Researcher: The target is a DUF2203 family protein from a Poribacteria bacterium, possibly just one domain of it.

Target sequence: MEEKRYFTVEDANACLPKIKPDIFALQEIREDLEKLHGELKPFIESIPSNGGHKKTLSLMHAGDEFRKIVKRIESHGCHLKGLDPPLLDFPHIRDGKEVYLCWRFGEDEIRFWHEIDSGFSGRKPL

Starting minibinder: DPFLEYFKNKFPEARELKERAEEAGERGDKEGLRRVYREAMKRPFSDPEKIVIFILVVRELAKLQ

Folding the sequences together gives this model.
Amino acid sequence: MEEKRYFTVEDANACLPKIKPDIFALQEIREDLEKLHGELKPFIESIPSNGGHKKTLSLMHAGDEFRKIVKRIESHGCHLKGLDPPLLDFPHIRDGKEVYLCWRFGEDEIRFWHEIDSGFSGRKPL
Amino acid sequence: DPFLEYFKNKFPEARELKERAEEAGERGDKEGLRRVYREAMKRPFSDPEKIVIFILVVRELAKLQ
């Protein structure tokens, strides 16, 4: 069971530089997975094979790398909510209630928050 | 299986599809796996849930080869 962490805006902003290398790795592995998806679609849809498609091993490796990257990102206490673009939610307390601070790839700092159930589309300025 | 263990509870909207893929794999039901894949692909592509389902379906199909 993972311990829940609540961030101030300052804490979340201090984490972003530490997370960004894994955000770039996430974007790279996503591109690899998209390529593998296209190559493996015939295998999924019906092409018989006696030993499986050669690209299935590549997918297993890429899938494990994807898991490791997501785990590293979320080990900071945030939640990955999107991939294109990458979106992060940081648990935060606002006026005595739990909310999320919201960061989208390309934003230079935390400037928005949203209620637990509203997501990115409902985000509001700090 | 570290992949499945990590993503088991990450994307609750995809829980049904993940369970169906596991059950189909256990039964040797290749067409059931393909149906799960097709259903997942009807959702928006950028969804991390699609990636997890895609990987799971290929893992299960590869075991049945």
């Amino acid at each position: 069971m993972e311990e829940k962490r609540y961030f101030t805006v300052e804490d979340a902003n201090a984490c972003l530089p530490k997370i960004k290398p894994d955000i770039f790795a996430l974007q790279e592995i996503r591109e690899d997975l998209e390529k593998l998806h296209g190559e493996l679609k015939p295998f999924i849809e019906s092409i018989p094979s006696n030993g499986g498609h050669k690209k299935t091993l590549s997918l297993m490796h890429a899938g494990d790398e994807f898991r490791k990257i997501v785990k590293r990102i979320e080990s900071h206490g945030c939640h990955l909510k999107g991939l294109d673009p990458p979106l992060l939610d940081f648990p935060h307390i606002r006026d005595g209630k739990e909310v999320y601070l919201c960061w989208r790839f390309g934003e230079d700092e935390i400037r928005f928050w949203h209620e637990i159930d509203s997501g990115f589309s409902g985000r509001k300025p700090l | 299986d570290p992949f499945l263990e990590y993503f088991k509870n990450k994307f609750p909207e995809a829980r049904e599809l993940k369970e169906r893929a596991e059950e189909a794999g256990e039964r040797g039901d290749k067409e059931g796996l393909r149906r799960v894949y097709r259903e997942a692909m009807k959702r928006p592509f950028s969804d991390p849930e699609k990636i997890v389902i895609f990987i799971l379906v290929v893992r299960e199909l590869a075991k049945l080869q």

All structures and binding effects here are computed from modelled interfaces, not measured.

The first candidate is Ile55Thr, in the binder's fourth helix, where isoleucine rests on the target's Leu59. True or false: this swap costs some binding.

Modeller: False; predicted binding is about the same, and the starting design stays the parent. The binder shifts, with threonine meeting the target's Leu33 and Gly63 and hydrogen bonding to Arg67, while the binder's first helix loses contacts. The gains and losses may cancel.

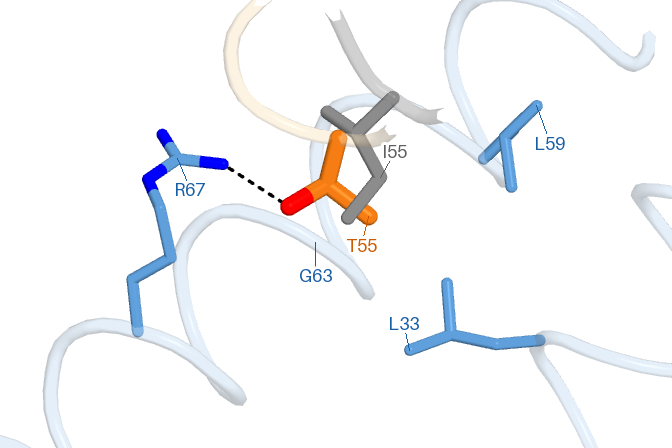
Ile55Thr beside the target's Leu33, Leu59, Gly63 and Arg67, with the old side chain gray, the new one orange and target residues blue. Only one of the repeated predictions is pictured each time, with dashes for its possible hydrogen bonds; some don't hold up in repeat predictions, and the text doesn't count them.

Researcher: Further along that helix, Leu61 lies against the target's Phe43 and Ile44. How does Leu61Phe bind compared with the parent?

Modeller: More weakly, in the prediction. The ring only grazes the target's Ile44, and the binder's Gln65 also leaves the target's Phe43. A rigid ring probably fits this hydrophobic patch less well than leucine.

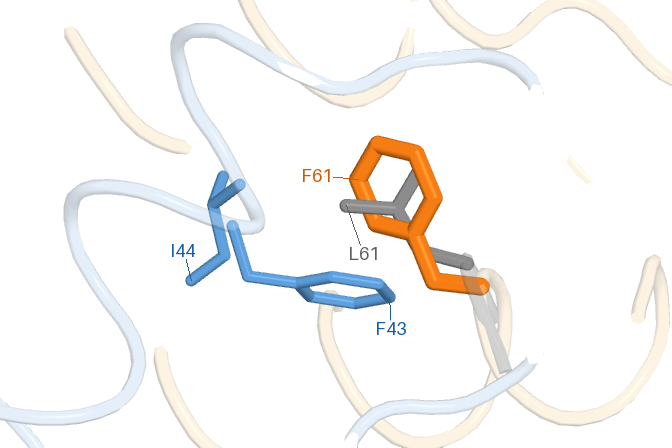
Leu61Phe with the target's Phe43 and Ile44.

Researcher: Tyr6, in the first helix, lies across the target's Arg67, Val70 and Lys71 and hydrogen bonds to Glu74, while Ile55 touches the target's Leu59. Does Tyr6Lys + Ile55Leu attach better?

Modeller: No, it is predicted to attach far less well. Lysine finds no stable contact, leucine touches the target's Leu59 and Gly63, and the binder shifts, losing other first-helix contacts. Losing the ring could matter, but this candidate cannot separate the swaps.

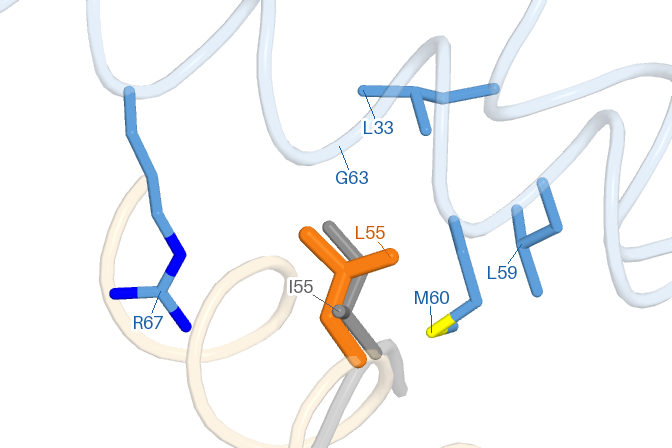
Ile55Leu near the target's Leu33, Leu59, Met60, Gly63 and Arg67.

Researcher: Back to Leu61, on the target's Phe43 and Ile44. Does Leu61Pro cost us anything?

Modeller: Yes, a great deal of predicted binding, and the model cannot place the binder reliably. Proline lacks the backbone NH that a helix needs, so it probably distorts the fourth helix as well as removing leucine's contacts.

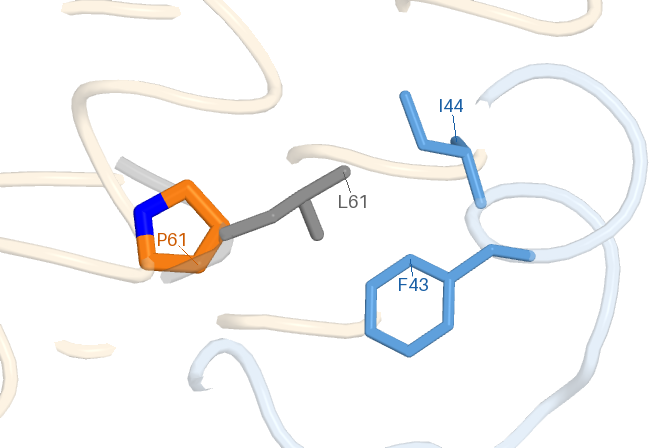
Leu61Pro with the target's Phe43 and Ile44.

Researcher: Now Ile55Leu alone, replacing the isoleucine on the target's Leu59. Is it a weaker or stronger partner?

Modeller: Weaker, by the prediction. Leucine reaches the target's Leu33, Leu59 and Gly63, but the binder's Phe54 loses the target's Leu40. Isoleucine and threonine both branch close to the backbone, a shape that may suit this spot. The loss is smaller than with the earlier pair, suggesting Tyr6Lys did additional harm there.

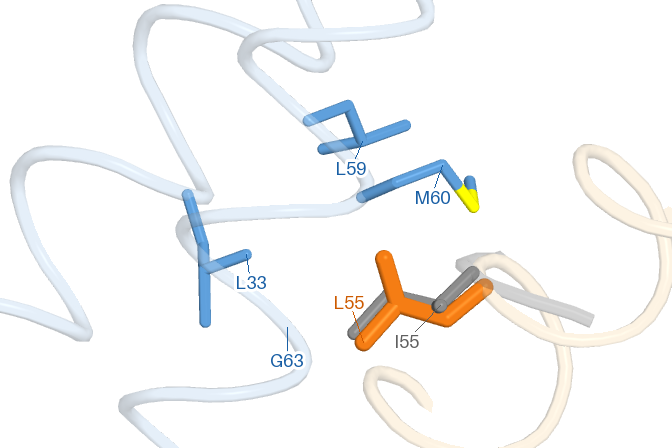
Ile55Leu among the target's Leu33, Leu59, Met60 and Gly63.

Researcher: Tyr37, in the third helix, hydrogen bonds to the target's His37 and leans on both that residue and Ile44. True or false: Tyr37Gln loses binding.

Modeller: True, and the predicted loss is large. Glutamine keeps a hydrogen bond to the target's His37 but none of the ring's packing, and the binder's Leu61 and Gln65 lose the target's Phe43. The hydrogen bond alone seems insufficient.

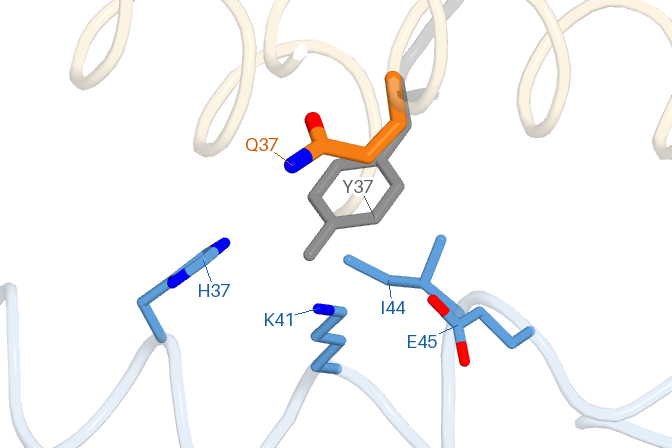
Tyr37Gln near the target's His37, Lys41, Ile44 and Glu45.

Researcher: Pro48, near the start of the fourth helix, touches the target's Leu83. Describe how Pro48Ile binds relative to the parent.

Modeller: It is predicted to bind more tightly and becomes the parent. Isoleucine spreads over the target's Leu80, Lys81, Gly82 and Leu83, and the binder's Asp47 now hydrogen bonds to the backbone of the target's Leu83 and Asp84. The larger hydrophobic side chain likely fills space that proline left open.

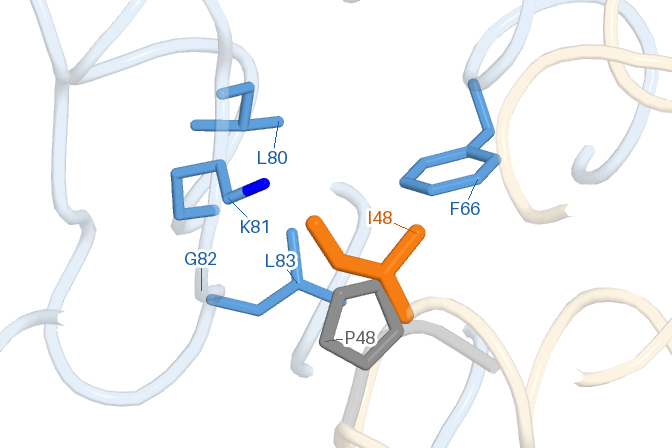
Pro48Ile with the target's Phe66 and Leu80 through Leu83.

Researcher: That isoleucine now covers the target's Leu80 through Leu83. Could you say whether Ile48Asn attaches better?

Modeller: No, far less well in the model. Asparagine keeps only the target's Leu83. The binder's Asp47 loses its bond to that residue's backbone and sits near the target's like-charged Glu34. A polar amide is probably a poor match for this leucine-lined site.

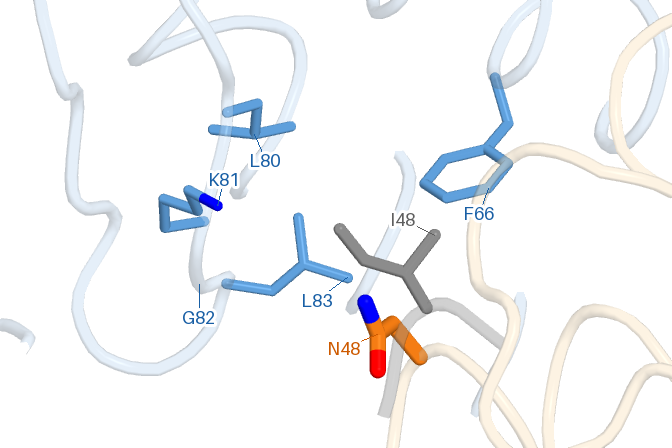
Ile48Asn with the target's Phe66 and Leu80 through Leu83.

Researcher: Glu13 is in a binder loop and Ala40 in the third helix, and neither touches the target consistently. Does Glu13Gly + Ala40Gly cost any binding?

Modeller: No, it gains predicted binding, and both swaps carry forward into the new parent. Neither glycine makes a lasting contact. Elsewhere, the binder's Arg59 forms a salt bridge with the target's Asp64, and the binder's Ile55 trades the target's Leu59 for Leu33 and Gly63. The binder may settle differently, but the contacts don't reveal why, or which swap matters.

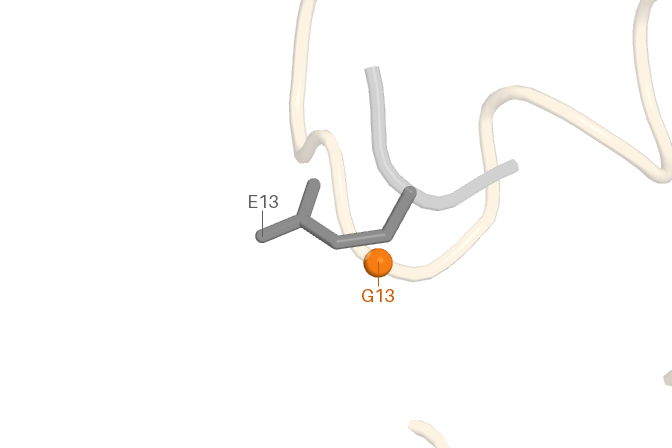
Glu13Gly, with no target residue near enough to draw.

Researcher: Tyr37 still rests on the target's His37 and Ile44, hydrogen bonding to the histidine. Is Tyr37Lys a weaker or stronger partner?

Modeller: Much weaker, the prediction says, and no dependable binding arrangement emerges. As with glutamine, a flexible polar chain probably cannot replace the ring's broad surface.

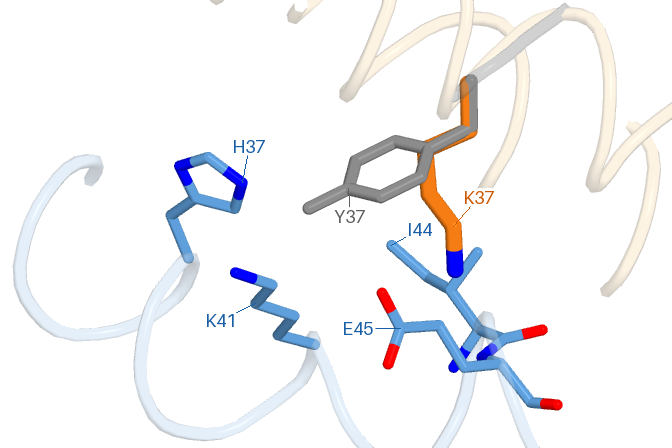
Tyr37Lys laid onto the parent's pose, near the target's His37, Lys41, Ile44 and Glu45.

Researcher: Pro2, in the first helix, touches the target's Arg67, and Tyr37 sits on the target's His37 and Ile44. True or false: Pro2Trp + Tyr37Leu costs binding.

Modeller: True; predicted binding falls steeply, and the binder's placement is too uncertain to read contacts from. Tryptophan adds considerable bulk and leucine removes a ring and hydroxyl, so either could be responsible.

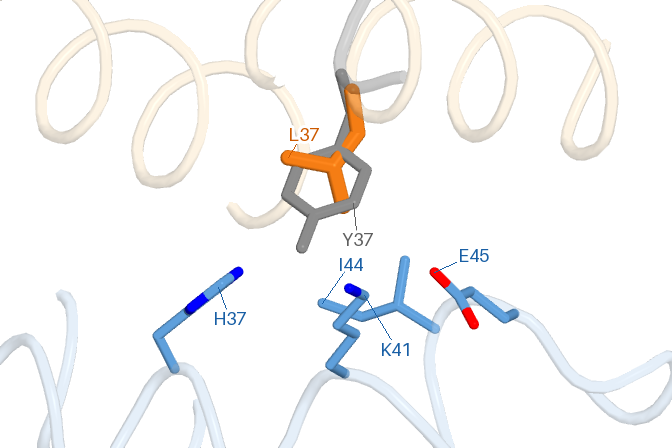
Tyr37Leu near the target's His37, Lys41, Ile44 and Glu45.

Researcher: Phe11, in the loop after the first helix, just brushes the target's Leu80. How does Phe11Tyr compare with the parent?

Modeller: Its predicted binding is tighter, making it the new parent. Tyrosine hydrogen bonds to the backbone of the target's Leu80, and the binder's Ile51 picks up the target's Leu33 and Leu83. The added hydroxyl likely turns a glancing contact into an anchor while keeping the ring.

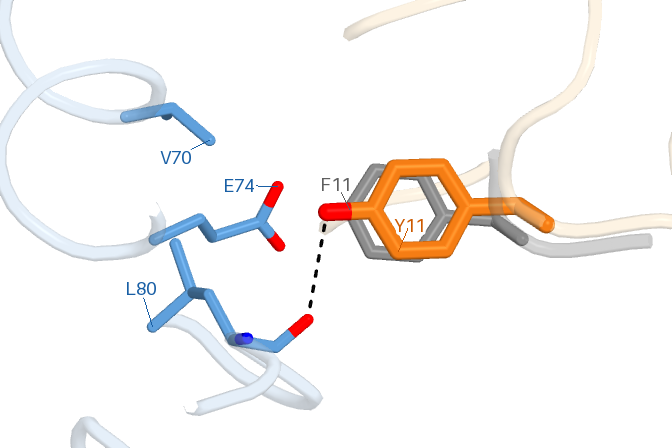
Phe11Tyr with the target's Val70, Glu74 and Leu80.

Researcher: Phe3, in the first helix, lies over the target's Gly63. Does the binder attach better after Phe3His?

Modeller: No, it is expected to attach much less well. Histidine touches the target's Arg67 instead, the binder's Pro2 loses that arginine, and the binder's Asp47 loses its hydrogen bonds to the target backbone. Glycine leaves a bare patch on the target helix, which a large nonpolar ring probably covers better.

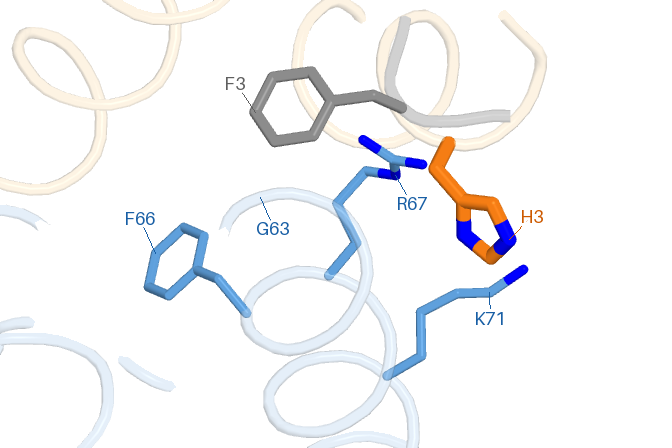
Phe3His near the target's Gly63, Phe66, Arg67 and Lys71.

Researcher: Phe54, midway along the fourth helix, nestles among the target's His37, Leu40, Ile44 and Leu59. Does Phe54Leu cost us anything?

Modeller: Yes, predicted binding drops. Leucine retains the target's His37 and Leu59 but misses Leu40 and Ile44. It is still hydrophobic, but seemingly too small to span this pocket.

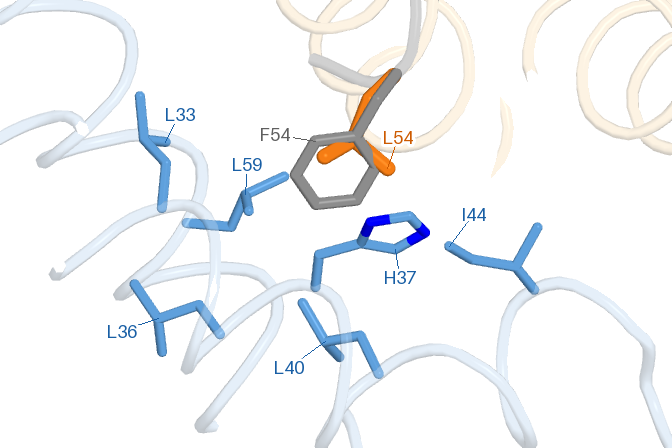
Phe54Leu among the target's Leu33, Leu36, His37, Leu40, Ile44 and Leu59.

Researcher: Pro2 touches the target's Arg67, while Tyr6 lies along the target's Arg67 and Lys71 and hydrogen bonds to Glu74. Is Pro2Glu + Tyr6Arg weaker or stronger?

Modeller: Far weaker, as modelled. The new arginine forms a salt bridge with the target's Glu74 but lacks tyrosine's packing, and the new glutamate finds no steady partner. The binder's Phe3 and Phe7 lose contacts too. Charge pairing seems a poor substitute for close packing here, though neither swap can be blamed individually.

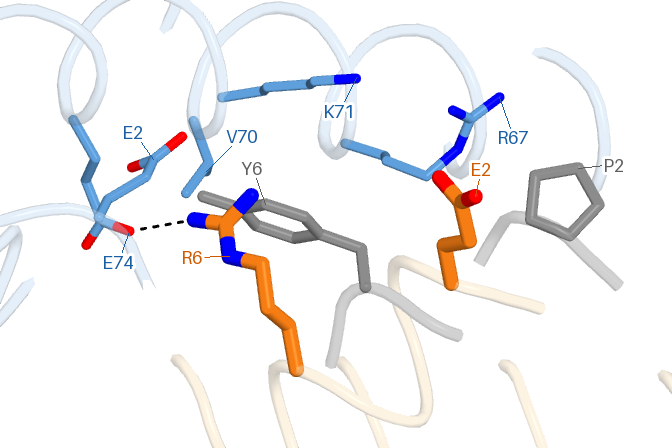
Pro2Glu + Tyr6Arg with the target's Arg67, Val70, Lys71 and Glu74.

Researcher: Now Tyr37Leu alone, replacing the ring that meets the target's His37 and Ile44. True or false: it costs binding.

Modeller: True, predicted binding is lost. Leucine keeps the target's Ile44 but not His37, and the binder's Phe54 slips off the target's Leu40 and Ile44. The loss is milder than with glutamine or lysine, though the parents differ. That suggests hydrophobic packing does part of the job, while tyrosine supplies both packing and a hydrogen bond.

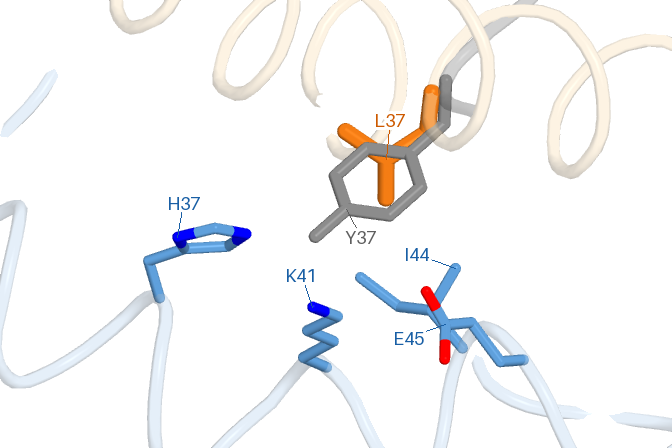
Tyr37Leu beside the target's His37, Lys41, Ile44 and Glu45.

Researcher: Arg34, in the third helix, touches the target's Ile44 and hydrogen bonds to its backbone and to Ser46. Describe how Arg34Tyr binds against the parent's standard.

Modeller: It is predicted to bind about as well, so the parent stays. Tyrosine lies against the target's Ile44, Ile47 and Pro48 and hydrogen bonds to the backbone of Ile47. It apparently trades one workable set of contacts for another, so positive charge seems dispensable here.

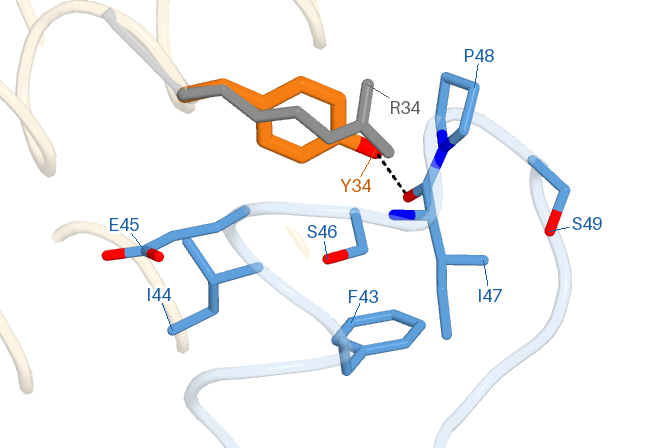
Arg34Tyr alongside the target's Phe43 through Ser49.

Researcher: In the binder's loop, Lys10 forms a salt bridge with the target's Glu74, and Tyr11 bonds to the backbone of the target's Leu80. Could you say whether Lys10Ala + Tyr11Arg attaches better?

Modeller: No, the predicted attachment is far poorer. Neither new residue holds on to the target, and the binder's Tyr6 loses the target's Lys71 and Glu74. Removing both loop anchors plausibly loosens the adjoining helix, but their shares cannot be separated.

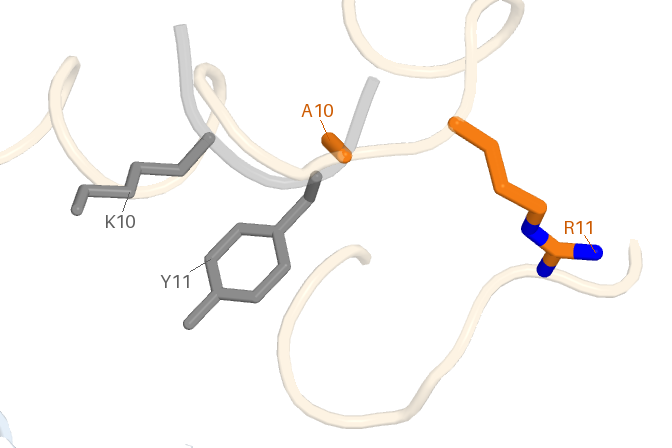
Lys10Ala + Tyr11Arg with the old binder laid onto the new pose, and no target residue near enough to draw.

Researcher: Phe7, in the first helix, meets the target's Phe66, Arg67 and Val70, and Ile55 meets the target's Leu33, Leu59 and Gly63. Does Phe7Leu + Ile55Trp cost any binding?

Modeller: Yes, the computed loss is large. Leucine keeps only the target's Phe66, while tryptophan touches Leu59, Met60 and Gly63. The binder's Ile48 and Ile51 both lose the target's Phe66. Leucine may underfill its site, tryptophan may crowd its own, or both.

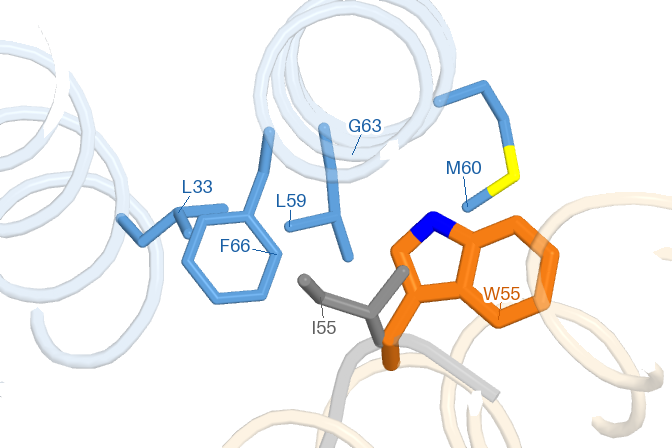
Ile55Trp near the target's Leu33, Leu59, Met60, Gly63 and Phe66.

Researcher: Which design comes out best overall?

Modeller: The one carrying Phe11Tyr + Glu13Gly + Ala40Gly + Pro48Ile. It is predicted to bind far better than the starting design, with a confidently modelled interface.

Final sequence: DPFLEYFKNKYPGARELKERAEEAGERGDKEGLRRVYREGMKRPFSDIEKIVIFILVVRELAKLQ

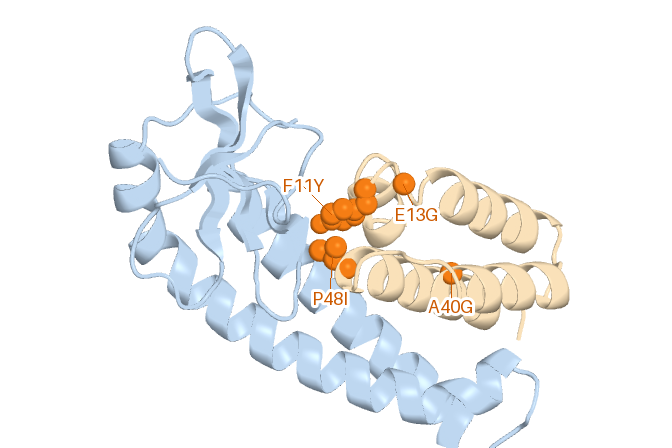
The final complex, with the target pale blue, the binder pale orange and side chains that differ from the start as orange spheres.

Researcher: What does this target want from a binder?

Modeller: The predictions favor well-fitted hydrophobic side chains along the binder's fourth helix. Ile48 covers the target's Phe66, Leu80 and Leu83, with Ile51 alongside. Phe54 spans the pocket around the target's Leu40, Ile55 sits by the target's Leu59, and Leu61 meets the target's Phe43 and Ile44.

They also favor aromatic rings on either side: the binder's Phe3 over the target's Gly63, and tyrosines at binder positions 6, 11 and 37, hydrogen bonding respectively to the target's Glu74, Leu80 backbone and His37. The binder's Phe7 packing and Lys10 salt bridge look worth keeping, although the evidence for them, as for Pro2 and Tyr6, comes from paired swaps. The glycines at 13 and 40 are favored together, for unclear reasons, and position 34 accepts arginine or tyrosine.

The predictions argue against asparagine at binder position 48, histidine at 3, glutamine or lysine at 37, and proline at 61. Hydrophobicity alone is not enough either: leucine at 37, 54 or 55 and phenylalanine at 61 all weaken predicted binding, so the shape has to match too.